# Mutating a minibinder against an L7Ae-family protein

The surface that the binder covers is mostly helical. It lies on a ribosomal protein L7Ae/L30e/S12e/Gadd45 domain-containing protein from Tissierellia bacterium, where segments near the two ends of the sequence come together.

Target sequence: MKDKVLSLLGFAAKSRKLLSGARSVERGLQEQKVVLLIASTQMSRSALNRLNYQRDIPVIQEYTAEQLSQVIGKKNRHIIGITDPAMAKAMLEFSKQEVFFDENPSI

The binder is a helical protein of 81 residues, and its starting form cannot be placed reliably on the target.

Starting sequence: MSRAQEISIALLYLILNSEDEEILEEAYRIFERQGENYDDDRLSAVADLFKAYINALKEKDYEMVRAVRQIARNLLEEVQQ

The two are predicted to dock like this:
């Protein structure tokens, strides 16, 4: 089974369309360059909320730090900021398909 | 315009204008033989995107085809600025 979000994440890394690590991502958020956050499942809600404090940037939190780090060729990465709108849109669409099936609120 | 940039544009153009797997595979083979002479991050990423496009067509993964085409369109606009 292929994970489409992780596949696009690899392309974003190679094309320099992402930032990784808390400092780089925080700077990118401040400069309004980050349009999607991808956080490891090990990242706490409070740490994530501090990074996204004054932003309504969407967040995908479905992968371990090991999965994220290996795909982008780094170590110990818990937070990634996507800077390309088309890649972010596609990642969100693929993630929403899975989240939508797992999330079934009463109508 | 550098030679790597010219090749990148050609590959992006093919993604946007062709769904013929045989033509695309032949184009990729030609690029591989020539691409070994270039050390360019943008071209490397575009080549990987091109391979992903071919694979998506083969697997009939039309959601990925659409995503790859949109990414290619944005990259082409970026290069032409």
């Amino acid at each position: 089974m292929k994970d489409k979000v992780l596949s696009l994440l690899g392309f974003a890394a190679k094309s320099r369309k992402l930032l990784s690590g808390a400092r780089s991502v925080e700077r990118g958020l401040q400069e309004q360059k980050v349009v999607l956050l991808i956080a490891s499942t090990q990242m706490s809600r409070s740490a994530l909320n501090r990074l996204n404090y004054q932003r309504d940037i969407p967040v995908i939190q479905e992968y371990t730090a090991e999965q994220l780090s290996q795909v982008i060729g780094k170590k110990n990465r818990h937070i990634i900021g996507i800077t390309d709108p088309a890649m972010a849109k596609a990642m969100l669409e693929f993630s929403k398909q899975e989240v939508f099936f797992d999330e079934n609120p009463s109508i | 315009m550098s030679r790597a940039q010219e090749i990148s544009i050609a590959l992006l153009y093919l993604i946007l204008n062709s769904e013929d797997e045989e033509i695309l595979e032949e184009a990729y083979r030609i690029f591989e033989r020539q691409g070994e002479n270039y050390d360019d991050d943008r071209l490397s990423a575009v080549a990987d995107l091109f391979k992903a496009y071919i694979n998506a067509l083969k697997e009939k993964d039309y959601e990925m085809v659409r995503a790859v085409r949109q990414i290619a369109r944005n990259l082409l606009e970026e290069v032409q600025q």

All structures and effects described here are computed predictions for the interface, not measurements. Each design mutates the running best and is compared with it. Mutated residues always belong to the binder.

## Design 1: Asp41 to Ala and Asp61 to Trp

Mutating Asp41 in helix 3 to Ala and Asp61 in a loop to Trp has a negative predicted effect. Both mutations remove a negative charge, but with no reliable placement before or after, contacts cannot explain the result. The starting sequence remains the running best.

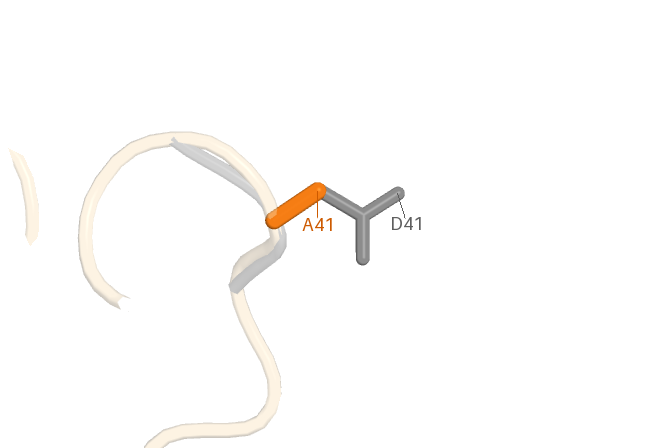
Asp41 to Ala, with the old binder laid onto the new pose, the old side chain gray, the new one orange, and no target residue (blue in close-ups) near enough to draw. The close-ups each come from a single predicted structure, whose polar contacts are dashed; the description keeps to bonds found in a majority of the models.

## Design 2: Met64 to Phe

With Met64 in helix 4 changed to Phe, predicted affinity rises. The binder now takes a defined position, with the ring resting against the target's Lys4, Leu8 and Phe94. A rigid aromatic group probably anchors this largely nonpolar spot better than flexible methionine. The design becomes the running best.

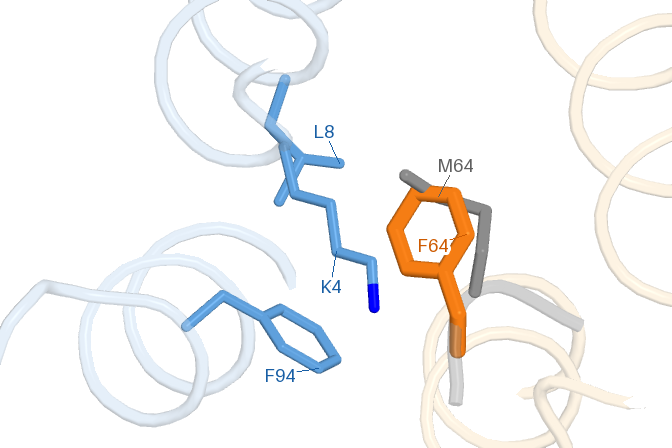
Met64 to Phe, with the target's Lys4, Leu8 and Phe94.

## Design 3: Ala52 to Leu

Replacing Ala52 in helix 3 with Leu is favored by the calculation. Alanine makes no consistent contact, whereas leucine just reaches the target's Ser7. The longer side chain may fill spare room at the interface, although so light a contact is only a partial explanation. Leu52 is carried forward.

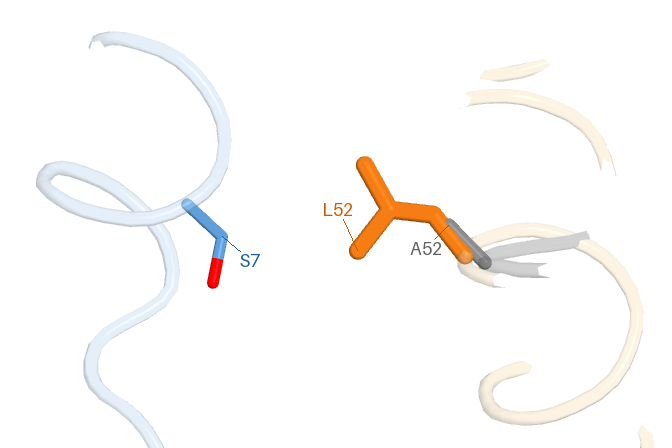
Ala52 to Leu, with the target's Ser7.

## Design 4: Ala45 to Gln

Predicted affinity falls when Ala45 in helix 3 becomes Gln. Alanine sits against the target's Phe11, Lys14 and Ser15, and glutamine loses Lys14. Meanwhile, the target's Phe11 gains contact with the binder's Asp48 and loses it with Ile71. This rearrangement suggests that a long polar side chain crowds a close fit. Ala45 stays.

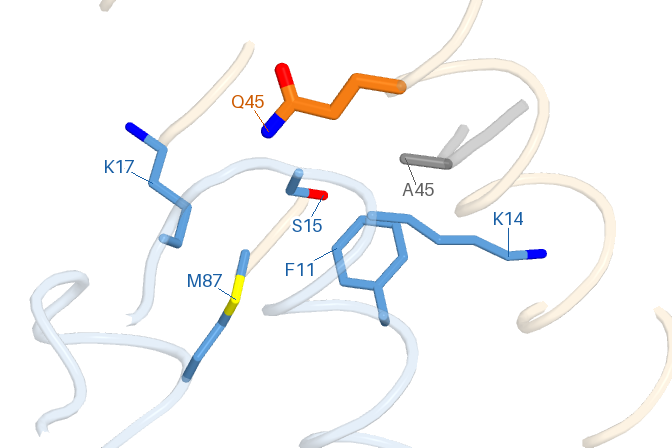
Ala45 to Gln, with the target's Phe11, Lys14, Ser15, Lys17 and Met87.

## Design 5: Ile71 to Val

Shortening Ile71 in helix 4 to Val has a strongly negative predicted effect. Both side chains meet the target's Phe11, Ala86 and Met87, so the contact partners do not explain the loss. Valine lacks one methylene group and plausibly fills this hydrophobic recess less completely. The running best keeps Ile71.

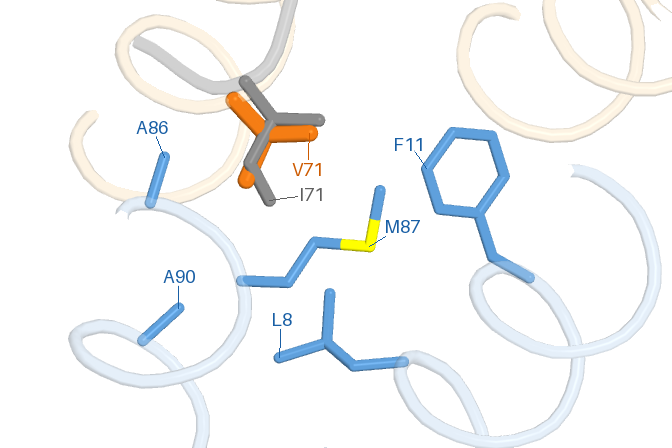
Ile71 to Val, with the target's Leu8, Phe11, Ala86, Met87 and Ala90.

## Design 6: Glu78 to Arg

Changing Glu78 in helix 4 to Arg is disfavored by the calculation. Glutamate forms a salt bridge with the target's Lys17. Arginine instead pairs with the target's Asp84, but brings a positive charge close to Lys17. The new pairing apparently cannot offset the lost bridge and added repulsion, and Glu78 is retained.

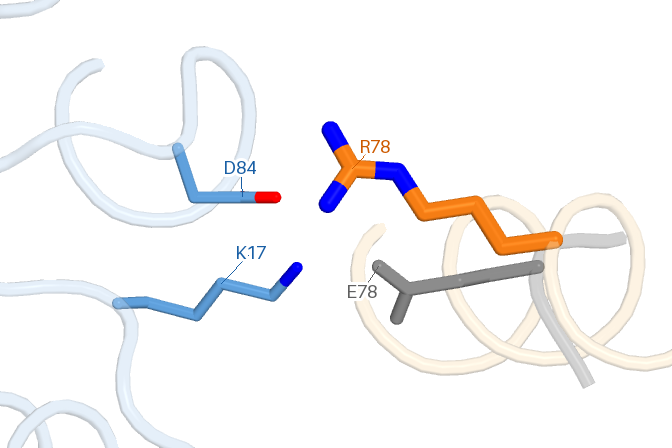
Glu78 to Arg, with the target's Lys17 and Asp84.

## Design 7: Glu78 to Pro

For Glu78 to Pro, the predicted effect is negative. The salt bridge to the target's Lys17 disappears, and no stable contact replaces it. Proline may also disturb the helix, but the loss common to arginine and proline points to the value of an acidic side chain here. Glu78 again stays.

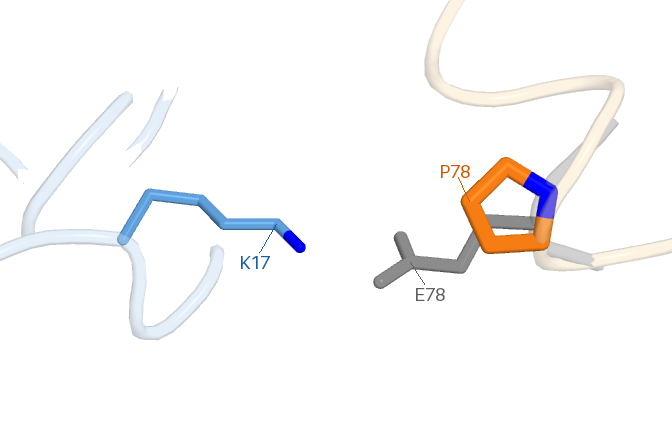
Glu78 to Pro, with the target's Lys17.

## Design 8: Val68 to Leu

Mutating Val68 in helix 4 to Leu raises predicted affinity. Valine has no regular partner on the target, while leucine grazes the target's Leu8. Its extra reach may extend the hydrophobic contact, and leucine generally suits a helix better than branched valine. This design is the new running best.

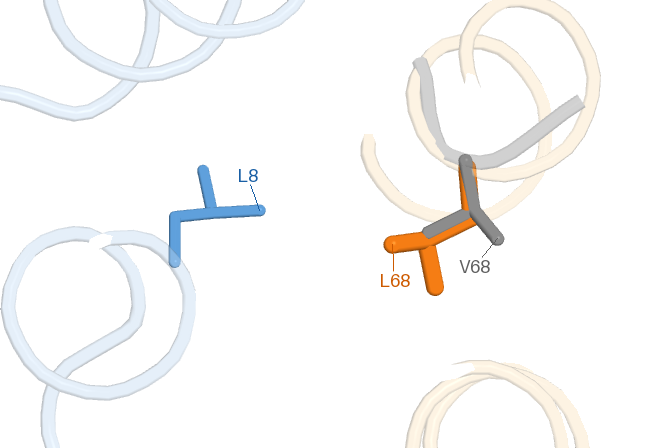
Val68 to Leu, with the target's Leu8.

## Design 9: Asp48 to Tyr

The calculation favors replacing Asp48 in helix 3 with Tyr. Aspartate lies against the target's Lys14 and forms a salt bridge with it. Tyrosine gives up the bridge but spreads across the target's Gly10, Phe11 and Lys14. Since glycine has no side chain, it probably leaves room for a flat ring to approach the helix.

Elsewhere, the binder's Ser44 loses a hydrogen bond to the target's Lys14, its Ala45 loses contact with Phe11, and its Ile71 loses contact with Ala86. The ring's coverage appears to outweigh these costs, and Tyr48 is carried forward.

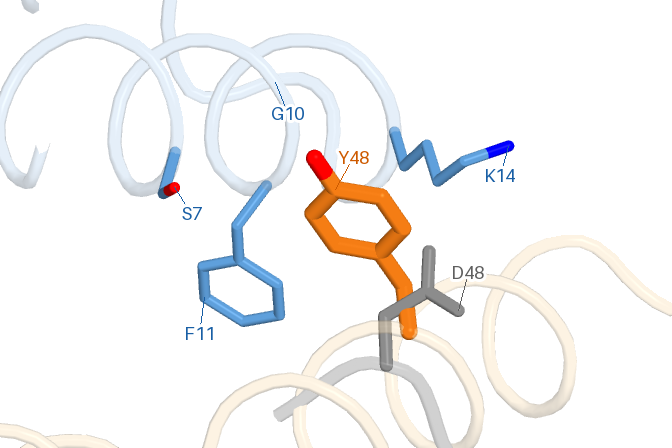
Asp48 to Tyr, with the target's Ser7, Gly10, Phe11 and Lys14.

## Design 10: Leu16 to Ile and Glu63 to Pro

Together, Leu16 to Ile in helix 1 and Glu63 to Pro in helix 4 have a positive predicted effect. Position 16 makes no lasting target contact in either form. Proline keeps glutamate's contact with the target's Phe94 while removing a negative charge near the target's Glu93, and it is readily accommodated at the start of a helix. Reduced repulsion is a plausible cause, but neither mutation is tested alone. Both enter the running best.

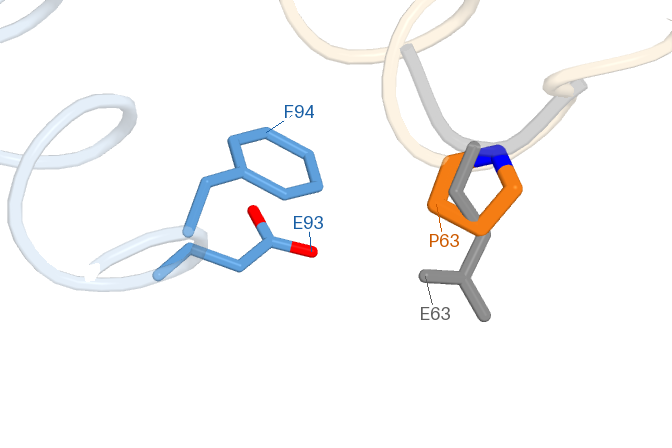
Glu63 to Pro, with the target's Glu93 and Phe94.

## Design 11: Asn74 to Ala

Converting Asn74 in helix 4 to Ala leaves predicted affinity essentially unchanged. Either residue only brushes the target's Ala86, suggesting that the amide contributes little. The running best keeps Asn74.

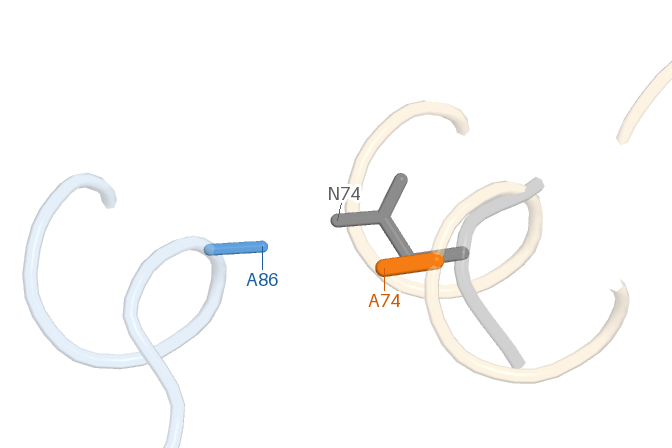
Asn74 to Ala, with the target's Ala86.

## Design 12: Leu68 to Phe and Ile71 to Asp

Predicted affinity falls sharply with Leu68 to Phe and Ile71 to Asp, both in helix 4. Beforehand, Leu68 lightly meets the target's Leu8, and Ile71 nestles against its Phe11, Ala86 and Met87. Afterwards, the binder has no dependable placement. Burying a charge among nonpolar groups is usually costly, and the larger ring may cause crowding, but their effects cannot be separated. Neither mutation is kept.

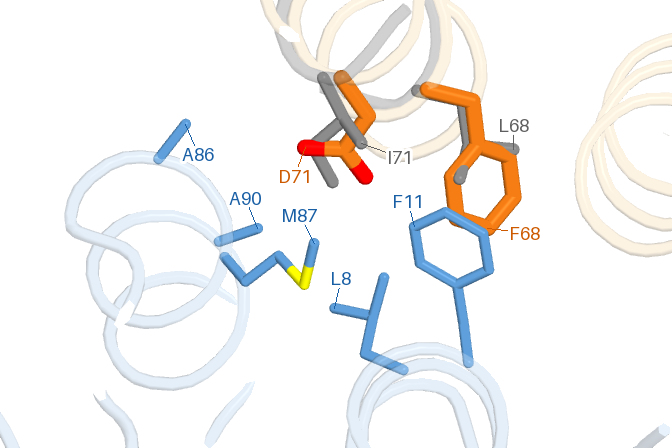
Ile71 to Asp and Leu68 to Phe, with the variant laid onto the earlier pose beside the target's Leu8, Phe11, Ala86, Met87 and Ala90.

## Design 13: Ala4 to Pro, Gly35 to Ala and Leu75 to Gln

The combination of Ala4 to Pro in helix 1, Gly35 to Ala in helix 2 and Leu75 to Gln in helix 4 is favored by the calculation. Positions 4 and 35 have no persistent target contact before or after. Leu75 only skims the target's Phe11, whereas glutamine lies more fully against it. That contact may help, as may changes within the binder's own fold, so no single mutation can be credited. All are carried forward.

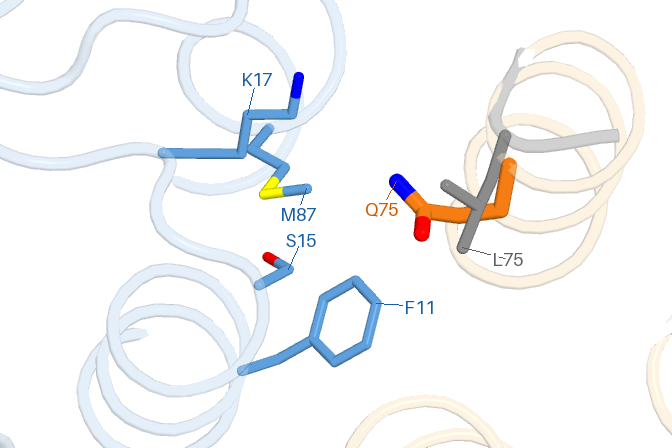
Leu75 to Gln, with the target's Phe11, Ser15, Lys17 and Met87.

## Design 14: Tyr48 to Phe

The predicted effect of Tyr48 to Phe is about neutral. In the running best, tyrosine also makes a hydrogen bond to the backbone of the target's Ser7. Phenylalanine loses this bond but still covers the target's Gly10, Phe11 and Lys14, implying that the ring matters more than the hydroxyl. Tyr48 remains.

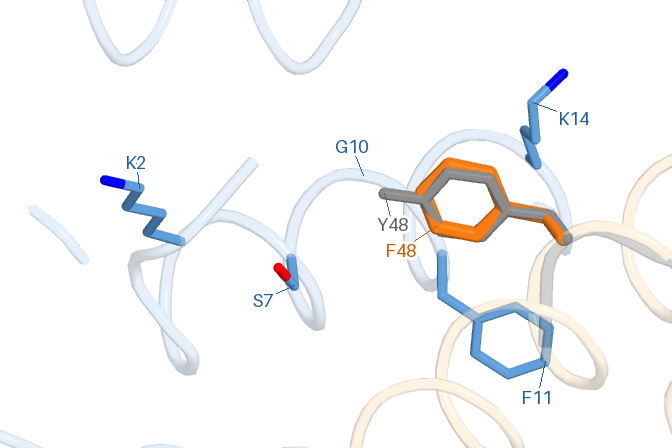
Tyr48 to Phe, with the target's Lys2, Ser7, Gly10, Phe11 and Lys14.

## Design 15: Asp41 to Glu, Tyr48 to His and Leu68 to Tyr

Combining Asp41 to Glu, Tyr48 to His and Leu68 to Tyr is strongly disfavored by the calculation. In the running best, Asp41 forms a salt bridge with the target's Arg16, Tyr48 engages its Ser7, Gly10, Phe11 and Lys14, and Leu68 grazes its Leu8. The variant cannot be positioned with any certainty. A longer acid, a smaller and more polar ring at 48, or extra bulk at 68 could each contribute. The running best is unchanged.

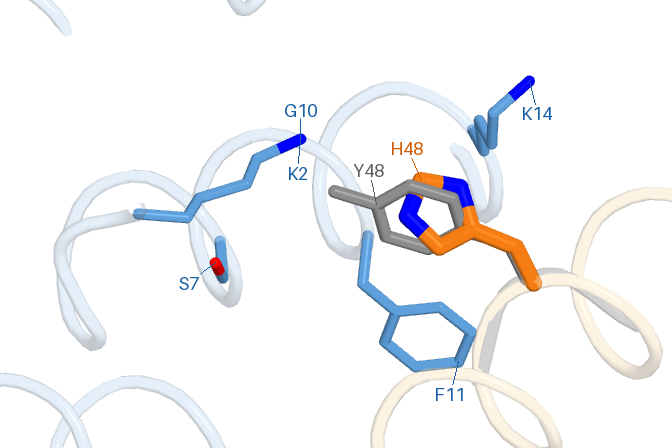
Tyr48 to His, with the variant laid onto the earlier pose beside the target's Lys2, Ser7, Gly10, Phe11 and Lys14.

## Design 16: Tyr48 to Ile

When Tyr48 becomes Ile, predicted affinity falls. Isoleucine still meets the target's Phe11 and Lys14 but loses Gly10 and the hydrogen bond to Ser7. The binder's Ala67 also parts from the target's Phe94. Because phenylalanine does without the hydrogen bond, the likelier cause is the missing flat ring. Tyr48 is retained.

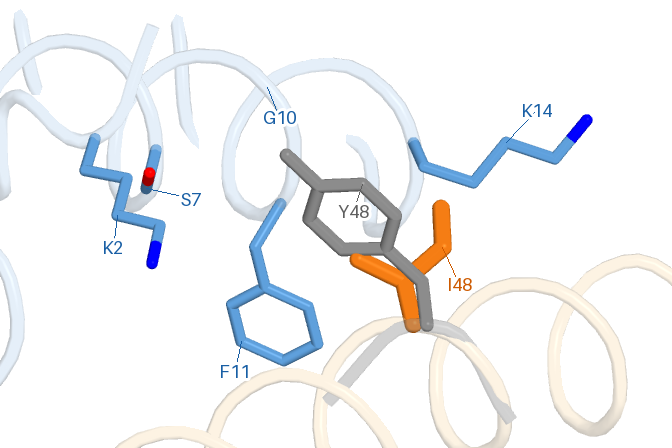
Tyr48 to Ile, with the target's Lys2, Ser7, Gly10, Phe11 and Lys14.

## The final binder and what the target favors

The best overall is design 13, which has a confidently modelled interface and far higher predicted affinity than the starting binder.

Final sequence: MSRPQEISIALLYLIINSEDEEILEEAYRIFERQAENYDDDRLSAVAYLFKLYINALKEKDYPFVRALRQIARNQLEEVQQ

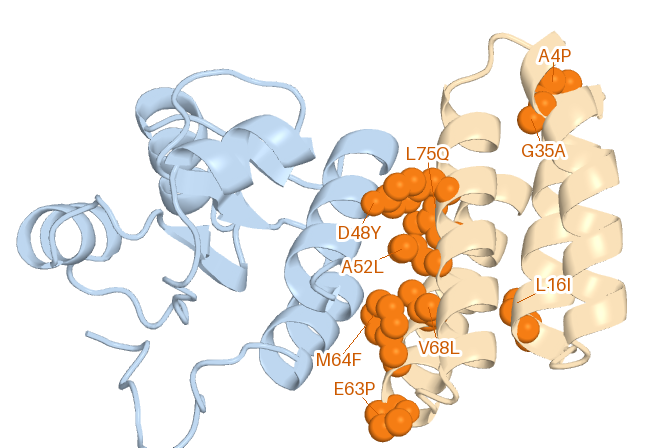
The final complex, with the target pale blue, the binder pale orange, and side chains that differ from the start as orange spheres.

The predictions favor a largely nonpolar interface built from binder helices 3 and 4. The target's Phe11 is central, surrounded by the binder's Tyr48, Leu49, Ile71 and Gln75. Position 48 does best with tyrosine or phenylalanine, position 71 with the full bulk of isoleucine, and position 45 with alanine rather than glutamine. A second cluster sets the binder's Pro63, Phe64 and Ala67 against the target's Phe94, with an aromatic ring preferred at 64. Leucine is favored over smaller residues at 52 and 68.

Around this core, the binder's Asp41, Asp61 and Glu78 pair with the target's Arg16, Lys4 and Lys17, respectively. Only at 78 is the acid tested alone, and it is preferred there despite the target's nearby Asp84.

The calculations argue against shrinking Ile71, crowding position 45, giving up the ring at 48 or removing the acid at 78. A charge at 71, an aromatic ring at 68, histidine at 48 and an acid at 63 also merit caution, although that evidence comes only from combined mutations.